Client: What surface does the binder cover? The target is a putative bacterial Fis-like DNA-binding protein.

Target sequence: MKFNQVTQNKKKKFNGEGRQLGHQVSKSMRKYFKELDGENPTDIYNMVLKEVELPLLEIVMRECNDNQSKASKILGINRGTLRTKLKEHKLL

Starting binder: GEEEFERIKAQYRAAFAEVIEALFHSEPGSEEAERLLEELLRLILELMVVVAAYLKEKREEREREAAQ

The two are predicted to dock like this:
Amino acid sequence: MKFNQVTQNKKKKFNGEGRQLGHQVSKSMRKYFKELDGENPTDIYNMVLKEVELPLLEIVMRECNDNQSKASKILGINRGTLRTKLKEHKLL
Amino acid sequence: GEEEFERIKAQYRAAFAEVIEALFHSEPGSEEAERLLEELLRLILELMVVVAAYLKEKREEREREAAQ
Repeated sequence: MKFNQVTQNKKKKFNGEGRQLGHQVSKSMRKYFKELDGENPTDIYNMVLKEVELPLLEIVMRECNDNQSKASKILGINRGTLRTKLKEHKLL
Repeated sequence: GEEEFERIKAQYRAAFAEVIEALFHSEPGSEEAERLLEELLRLILELMVVVAAYLKEKREEREREAAQ
């Protein structure tokens, strides 16, 4: 079974999917605020950001053939900011 | 524990990579791109809950040990 067939089948099953996603978001946010009790939101944000940012930067840089100017335009950030993030993730 | 937390983070990192790669190759504004963005948001929110729970448990453990 090819990727396109799986995607087409999910489209048929996703009628009303926006309502289920909204419920999942609300449920996750309620759990987050419950667990946030006593924790620093900045620490959580930074830890999660690192886990998302790494594959994002790896993929974009690969697709741009390591062209930082092109990657920065795609990401919507200036080149200096991109360079700092690449260094933080040891991709330079 | 900390080893299990690192494994969970790695699982989410791999899931992020899969969704981001698919999104990069999808047509902007398509139903597929919208589905992938919703999946990415779901994964991010799930990880936020996992991290919050882990940090809270770790802090409570330190507080119990300090009280002994």

Consultant: The binder's two helices lie across a largely helical face, with nonpolar target residues such as V25, Y32, V48, V52 and I59 among charged ones such as E35, E39, E51 and R62. All structures and outcomes here are model predictions, untested by experiment.

Client: Each mutant alters the reference, the best binder so far. What does E38L+E39W+L47R do?

Consultant: Predicted binding is stronger, and this becomes the reference. Binder R47 keeps leucine's contact with target V48 and adds a salt bridge to target E51, while binder R13 switches from that glutamate to target E58. L38 offers target L21 a nonpolar partner, and W39 has no steady contact in this model. The charge pairing and greasier packing both plausibly contribute.

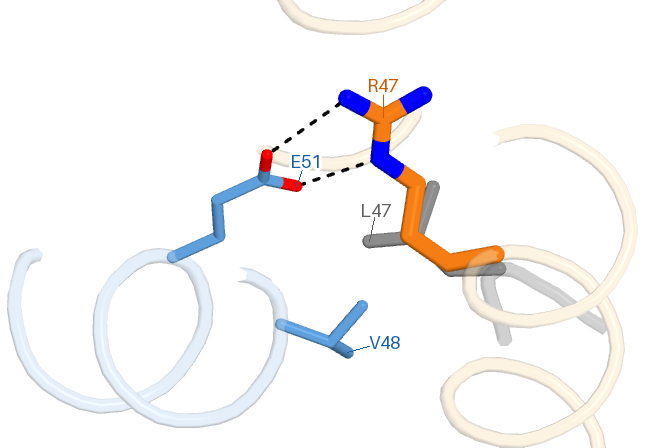
L47R beside target V48 and E51, with the old side chain gray, the new one orange and target residues blue. The close-ups each come from a single predicted structure, whose polar contacts are dashed; some don't hold up in repeat predictions, and the text doesn't count them.

Client: What about E21Q+R42Q?

Consultant: Predicted affinity rises, so both are carried forward. On the first helix, binder E21 paired with target R62 but sat near the like charge of E63. Neutral Q21 hydrogen-bonds to R62 and touches I59, presumably without that repulsion. On the second helix, Q42 trades arginine's hydrogen bond to target Q24 for bonds to S28 and the V25 backbone.

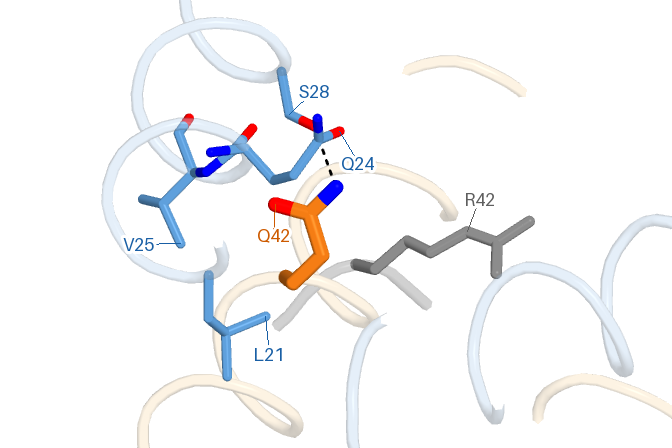
R42Q with target L21, Q24, V25 and S28.

Client: And I20V+L43F+A53E?

Consultant: It scores far below the reference, with no reliable predicted pose. Binder I20 rested against target P55, L56 and I59, which valine may cover less well. A53E could also put an acid beside target E35, while binder L43 had no steady contact. The cause is unresolved.

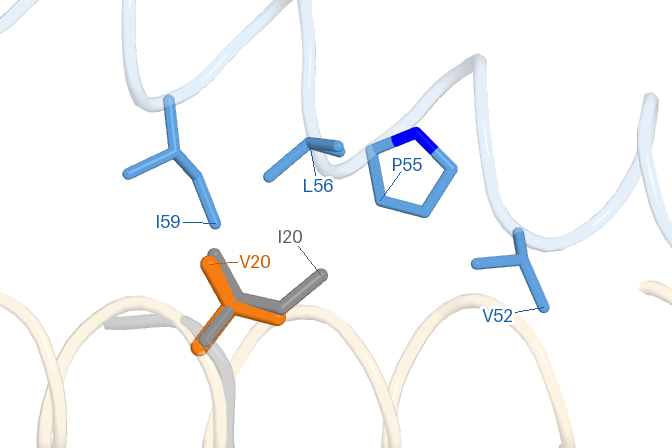
I20V with target V52, P55, L56 and I59.

Client: How does R7Y+I20G+R35K fare?

Consultant: Predicted binding is much weaker, and the binder's placement is uncertain. Binder R7 and R35 had little or no target contact, so I suspect I20G: glycine removes a nonpolar side chain and tends to destabilize helices.

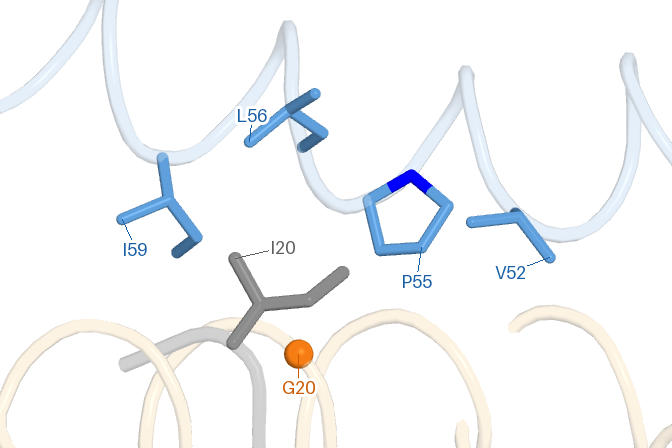
I20G with target V52, P55, L56 and I59.

Client: What happens with Q11Y+A52F?

Consultant: Predicted affinity falls sharply. Binder position 11 loses its contact with target F3. F52 reaches beyond target E35 to L36, E39 and I44, but binder Q42 and V49 give up contacts elsewhere. The ring may be wedging the helix away from the surface.

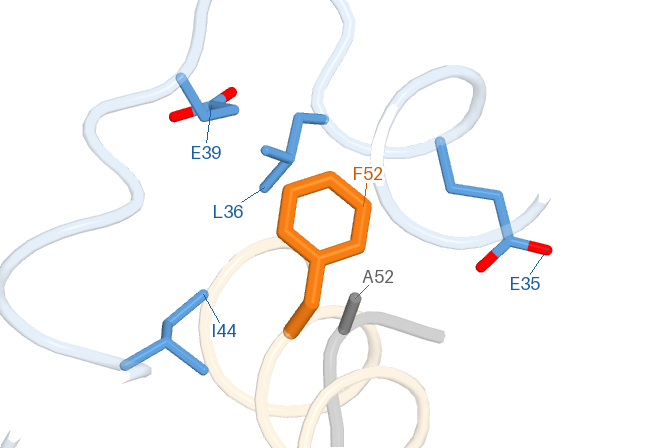
A52F with target E35, L36, E39 and I44.

Client: What of L36G+L38G+Q42R?

Consultant: The combination is predicted to be harmful. The glycines give up leucine packing on target F14 and L21, and may loosen the second helix. Binder R42 touches target F14 but lacks glutamine's hydrogen bonds to V25 and S28. Any of these losses could matter.

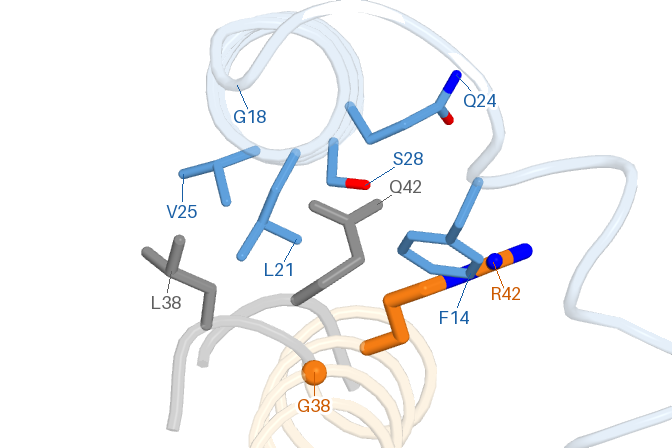
Q42R and L38G with target F14, L21, Q24, V25 and S28.

Client: And R13Q+L38M?

Consultant: This mutant scores below the reference in the predictions. Binder R13 lay against target L54 and formed a salt bridge with E58, whereas Q13 only bonds to the target's E51 backbone. Since M38 still meets target L21, position 13 seems the likelier cause.

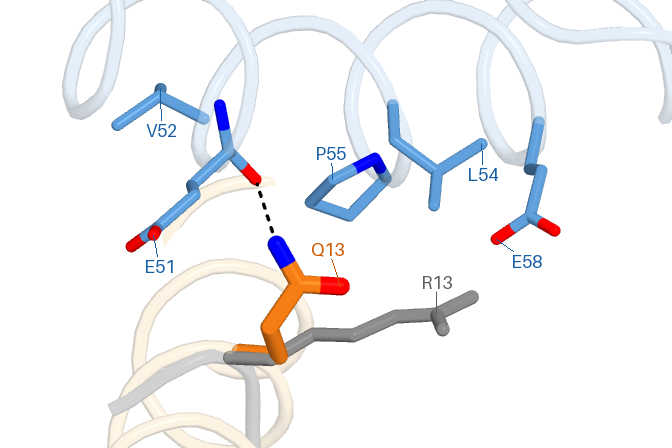
R13Q with target E51, L54 and E58.

Client: How about Q42E+V49P+K56R?

Consultant: Predicted binding is far weaker. Binder E42 loses the hydrogen bonds to target V25 and S28, and R56 moves the salt bridge from target D37 to E35. P49 still touches target K31 and Y32, but proline interrupts a helix's backbone hydrogen bonding. Distortion could explain why binder L41, L45 and L55 also lose contacts.

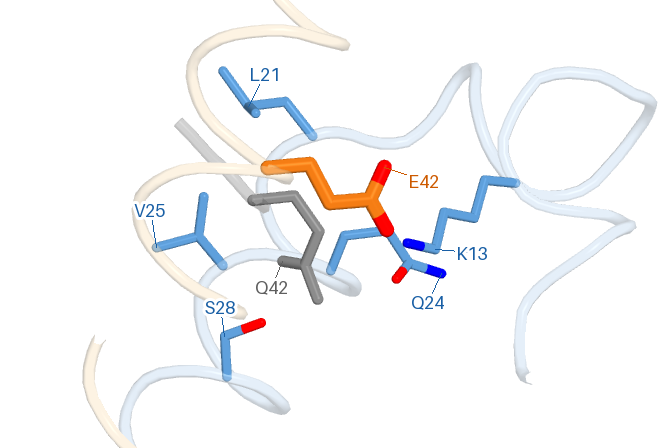
Q42E with target K13, Q24, V25 and S28.

Client: What does R7Y+R59M do?

Consultant: Predicted affinity falls. Binder R59 held a target loop through a hydrogen bond to the D37 backbone and a salt bridge to E39. Methionine can form neither and merely rests on E39, which probably costs more than Y7 gains by grazing target F3 and N4.

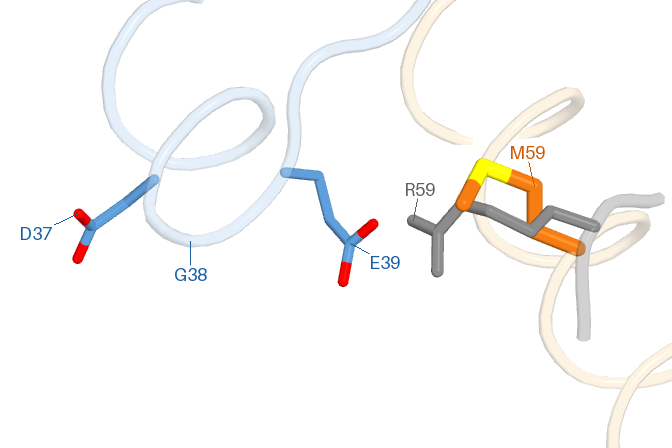
R59M with target D37, G38 and E39.

Client: And W39E+Q42E+L55F?

Consultant: It is predicted to be very harmful. In the current reference, binder W39 lies against target K10, F14 and L21, and glutamate keeps only F14. F55 adds target M47, but neighboring binder K56 loses its backbone bond to target E39. E42 retains glutamine's hydrogen bonds here, so the other two mutations look more suspect.

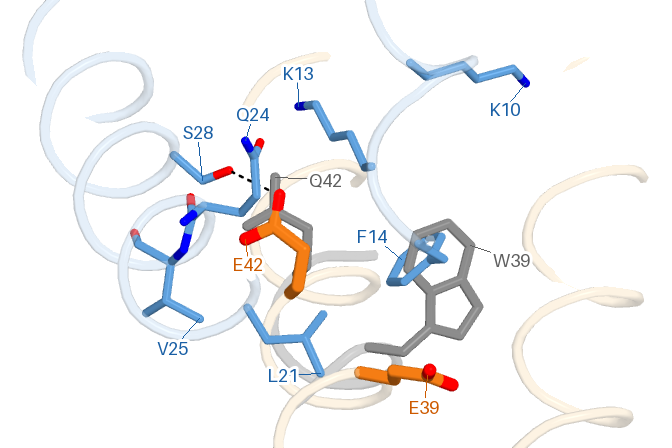
Q42E and W39E with target K10, F14, L21, Q24, V25 and S28.

Client: What about R13L+L55D?

Consultant: Predicted binding is weaker. Binder L13 touches target E51 but abandons L54 and the E58 salt bridge. D55 replaces packing on target E39 and I44 with a negative charge near E39, a likely source of repulsion.

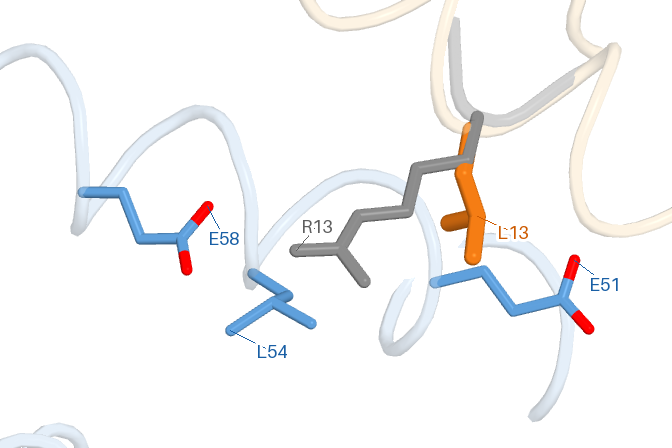
R13L with target E51, L54 and E58.

Client: How does I8E+F16K+W39F compare?

Consultant: It scores far below the reference, and the model cannot place it confidently. Binder F16 lay on target E51 and V52, where lysine would replace a broad ring with a flexible, charged chain. W39F shrinks the ring facing target F14 and L21, while binder I8 had no steady contact. I suspect F16K most, though it isn't isolated.

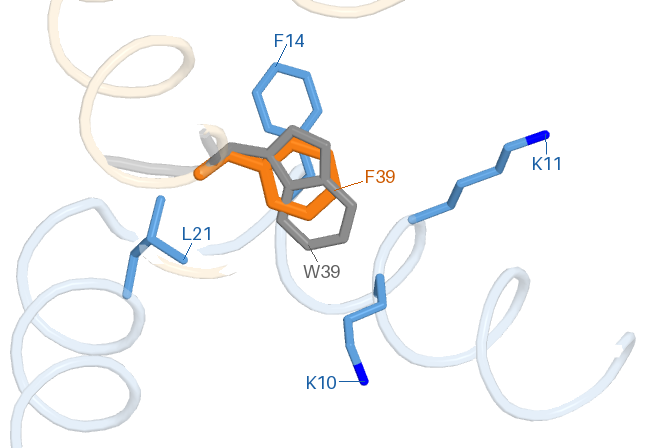
W39F, laid onto the earlier design's pose, with target K10, K11, F14 and L21.

Client: And Q42E+V49A?

Consultant: Together they are predicted to be harmless, with no clear gain, so the reference stays. Binder E42 exchanges the hydrogen bonds to target V25 and S28 for a salt bridge with K13, and A49 still touches target K31 and Y32. This suggests that Q42E alone does not account for the earlier large drops.

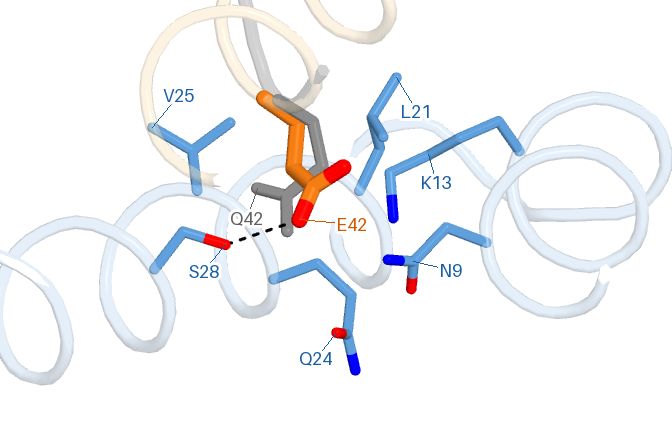
Q42E with target K13, Q24, V25 and S28.

Client: What happens with E4P+E18I+M48Y?

Consultant: Predicted affinity drops steeply, leaving no trustworthy pose. Only binder M48 had steady contacts, fitting against target Y32, I44 and V48. A rigid tyrosine may not fit where flexible methionine does, although proline could also disturb the start of the first helix.

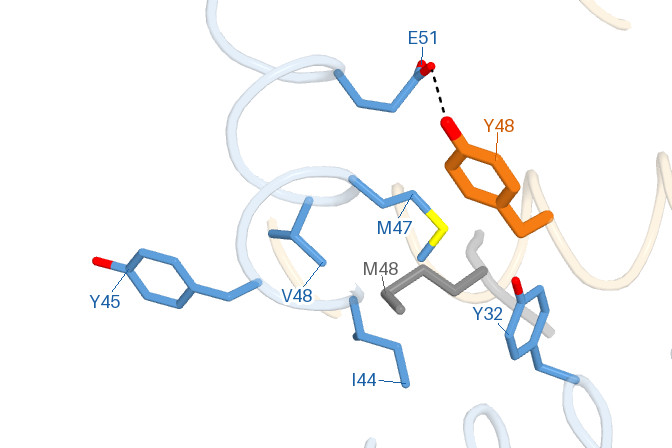
M48Y with target Y32, I44, M47 and V48.

Client: What of I20E+Q21E+R35T?

Consultant: Predicted binding is much weaker, with the pose in doubt. Binder E20 would bring charge to the nonpolar target patch of P55, L56 and I59, and E21 restores an acid near target E63. Binder R35 made only glancing contact. Every mutant replacing I20 has lost a dependable pose, though always with other mutations present.

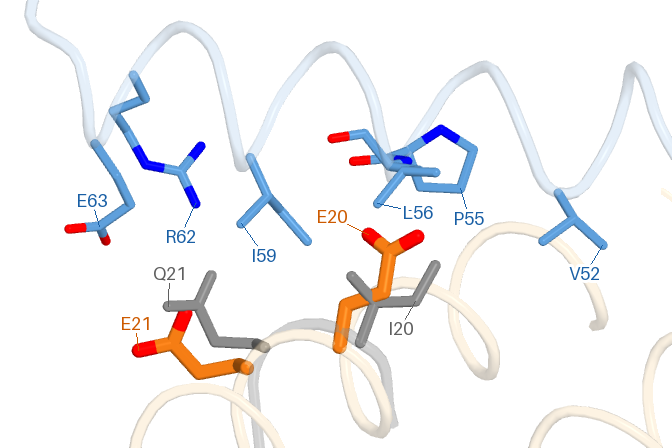
I20E and Q21E, laid onto the earlier design's pose, with target P55, L56, I59, R62 and E63.

Client: And R13H+F24Y+L45V?

Consultant: The set is predicted to be helpful and becomes the reference. Binder H13 keeps target L54, adds P55 and hydrogen-bonds to E58 in place of the salt bridge. Unlike glutamine or leucine, it preserves both of arginine's partners. Y24 retains phenylalanine's contacts with target V60 and E63, while V45 keeps target S28 and M29 but loses V25. The contacts don't show which mutation drives the gain.

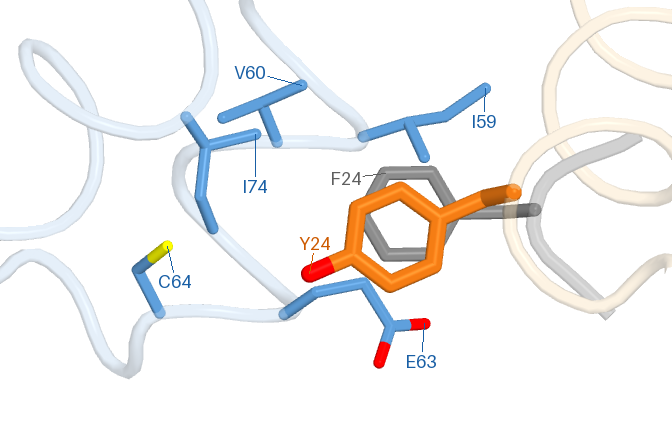
F24Y with target I59, V60, E63, C64 and I74.

Client: What does F16N+R47V do?

Consultant: It scores far below the new reference, without a credible predicted pose. Asparagine removes the binder's ring from target E51 and V52, and valine cannot form R47's salt bridge to E51. Both changes probably undermine the same central patch.

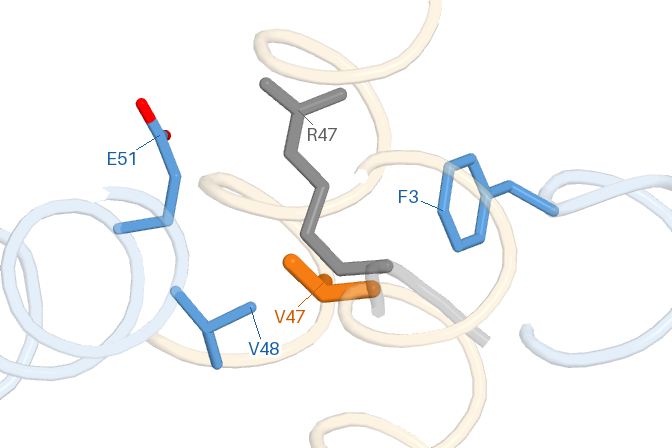
R47V with target F3, V48 and E51.

Client: And F16K+R47E+M48I?

Consultant: Predicted affinity falls a long way, and no pose is convincing. The F16 ring is gone, binder E47 would face the like charge of target E51, and branched isoleucine may fit poorly against target Y32, I44 and V48. Their effects cannot be separated.

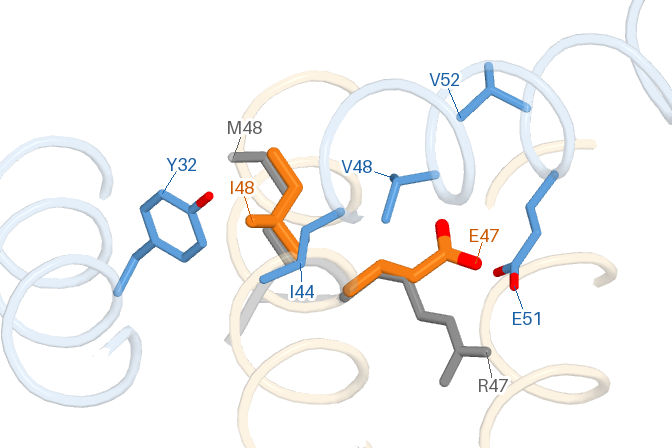
M48I and R47E, laid onto the earlier design's pose, with target Y32, I44, V48, E51 and V52.

Client: Which design is best overall?

Consultant: The one carrying R13H+E21Q+F24Y+E38L+E39W+R42Q+L45V+L47R. Its predicted binding is far stronger than the starting design's, and its modelled interface is confident.

Final binder: GEEEFERIKAQYHAAFAEVIQALYHSEPGSEEAERLLLWLLQLIVERMVVVAAYLKEKREEREREAAQ

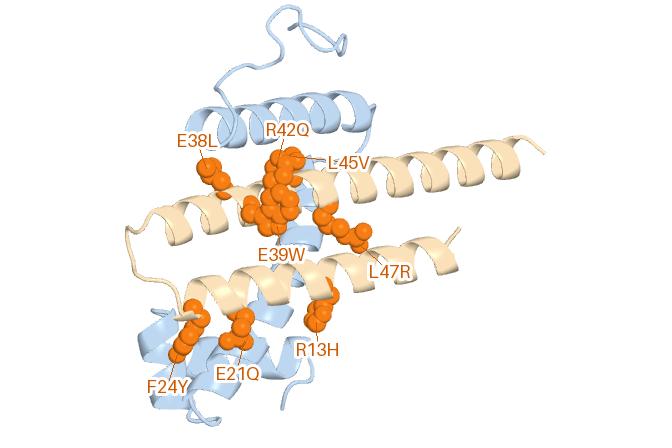
The whole final complex, with the target pale blue, the binder pale orange and side chains that differ from the start as orange spheres.

Client: So what does this target want from a binder?

Consultant: The predictions, all from combined mutations, favor a nonpolar center: binder F16 against target V52, I20 against P55, L56 and I59, and M48 against Y32, I44 and V48. They also favor leucine at binder position 38 facing target L21, a small residue at 52 and leucine at 55.

Around that center, they favor polar partners for the target's charges: binder R47 for E51, H13 for E58, neutral Q21 for R62 and E63, and K56 and R59 for the loop from D37 to E39. Binder Q42 suits target V25 and S28, though glutamate there is tolerated alongside V49A.

They disfavor shrinking or charging binder positions 16 and 20, bulky rings at 48 and 52, acids facing the target's glutamates, and glycine or proline within the binder's helices.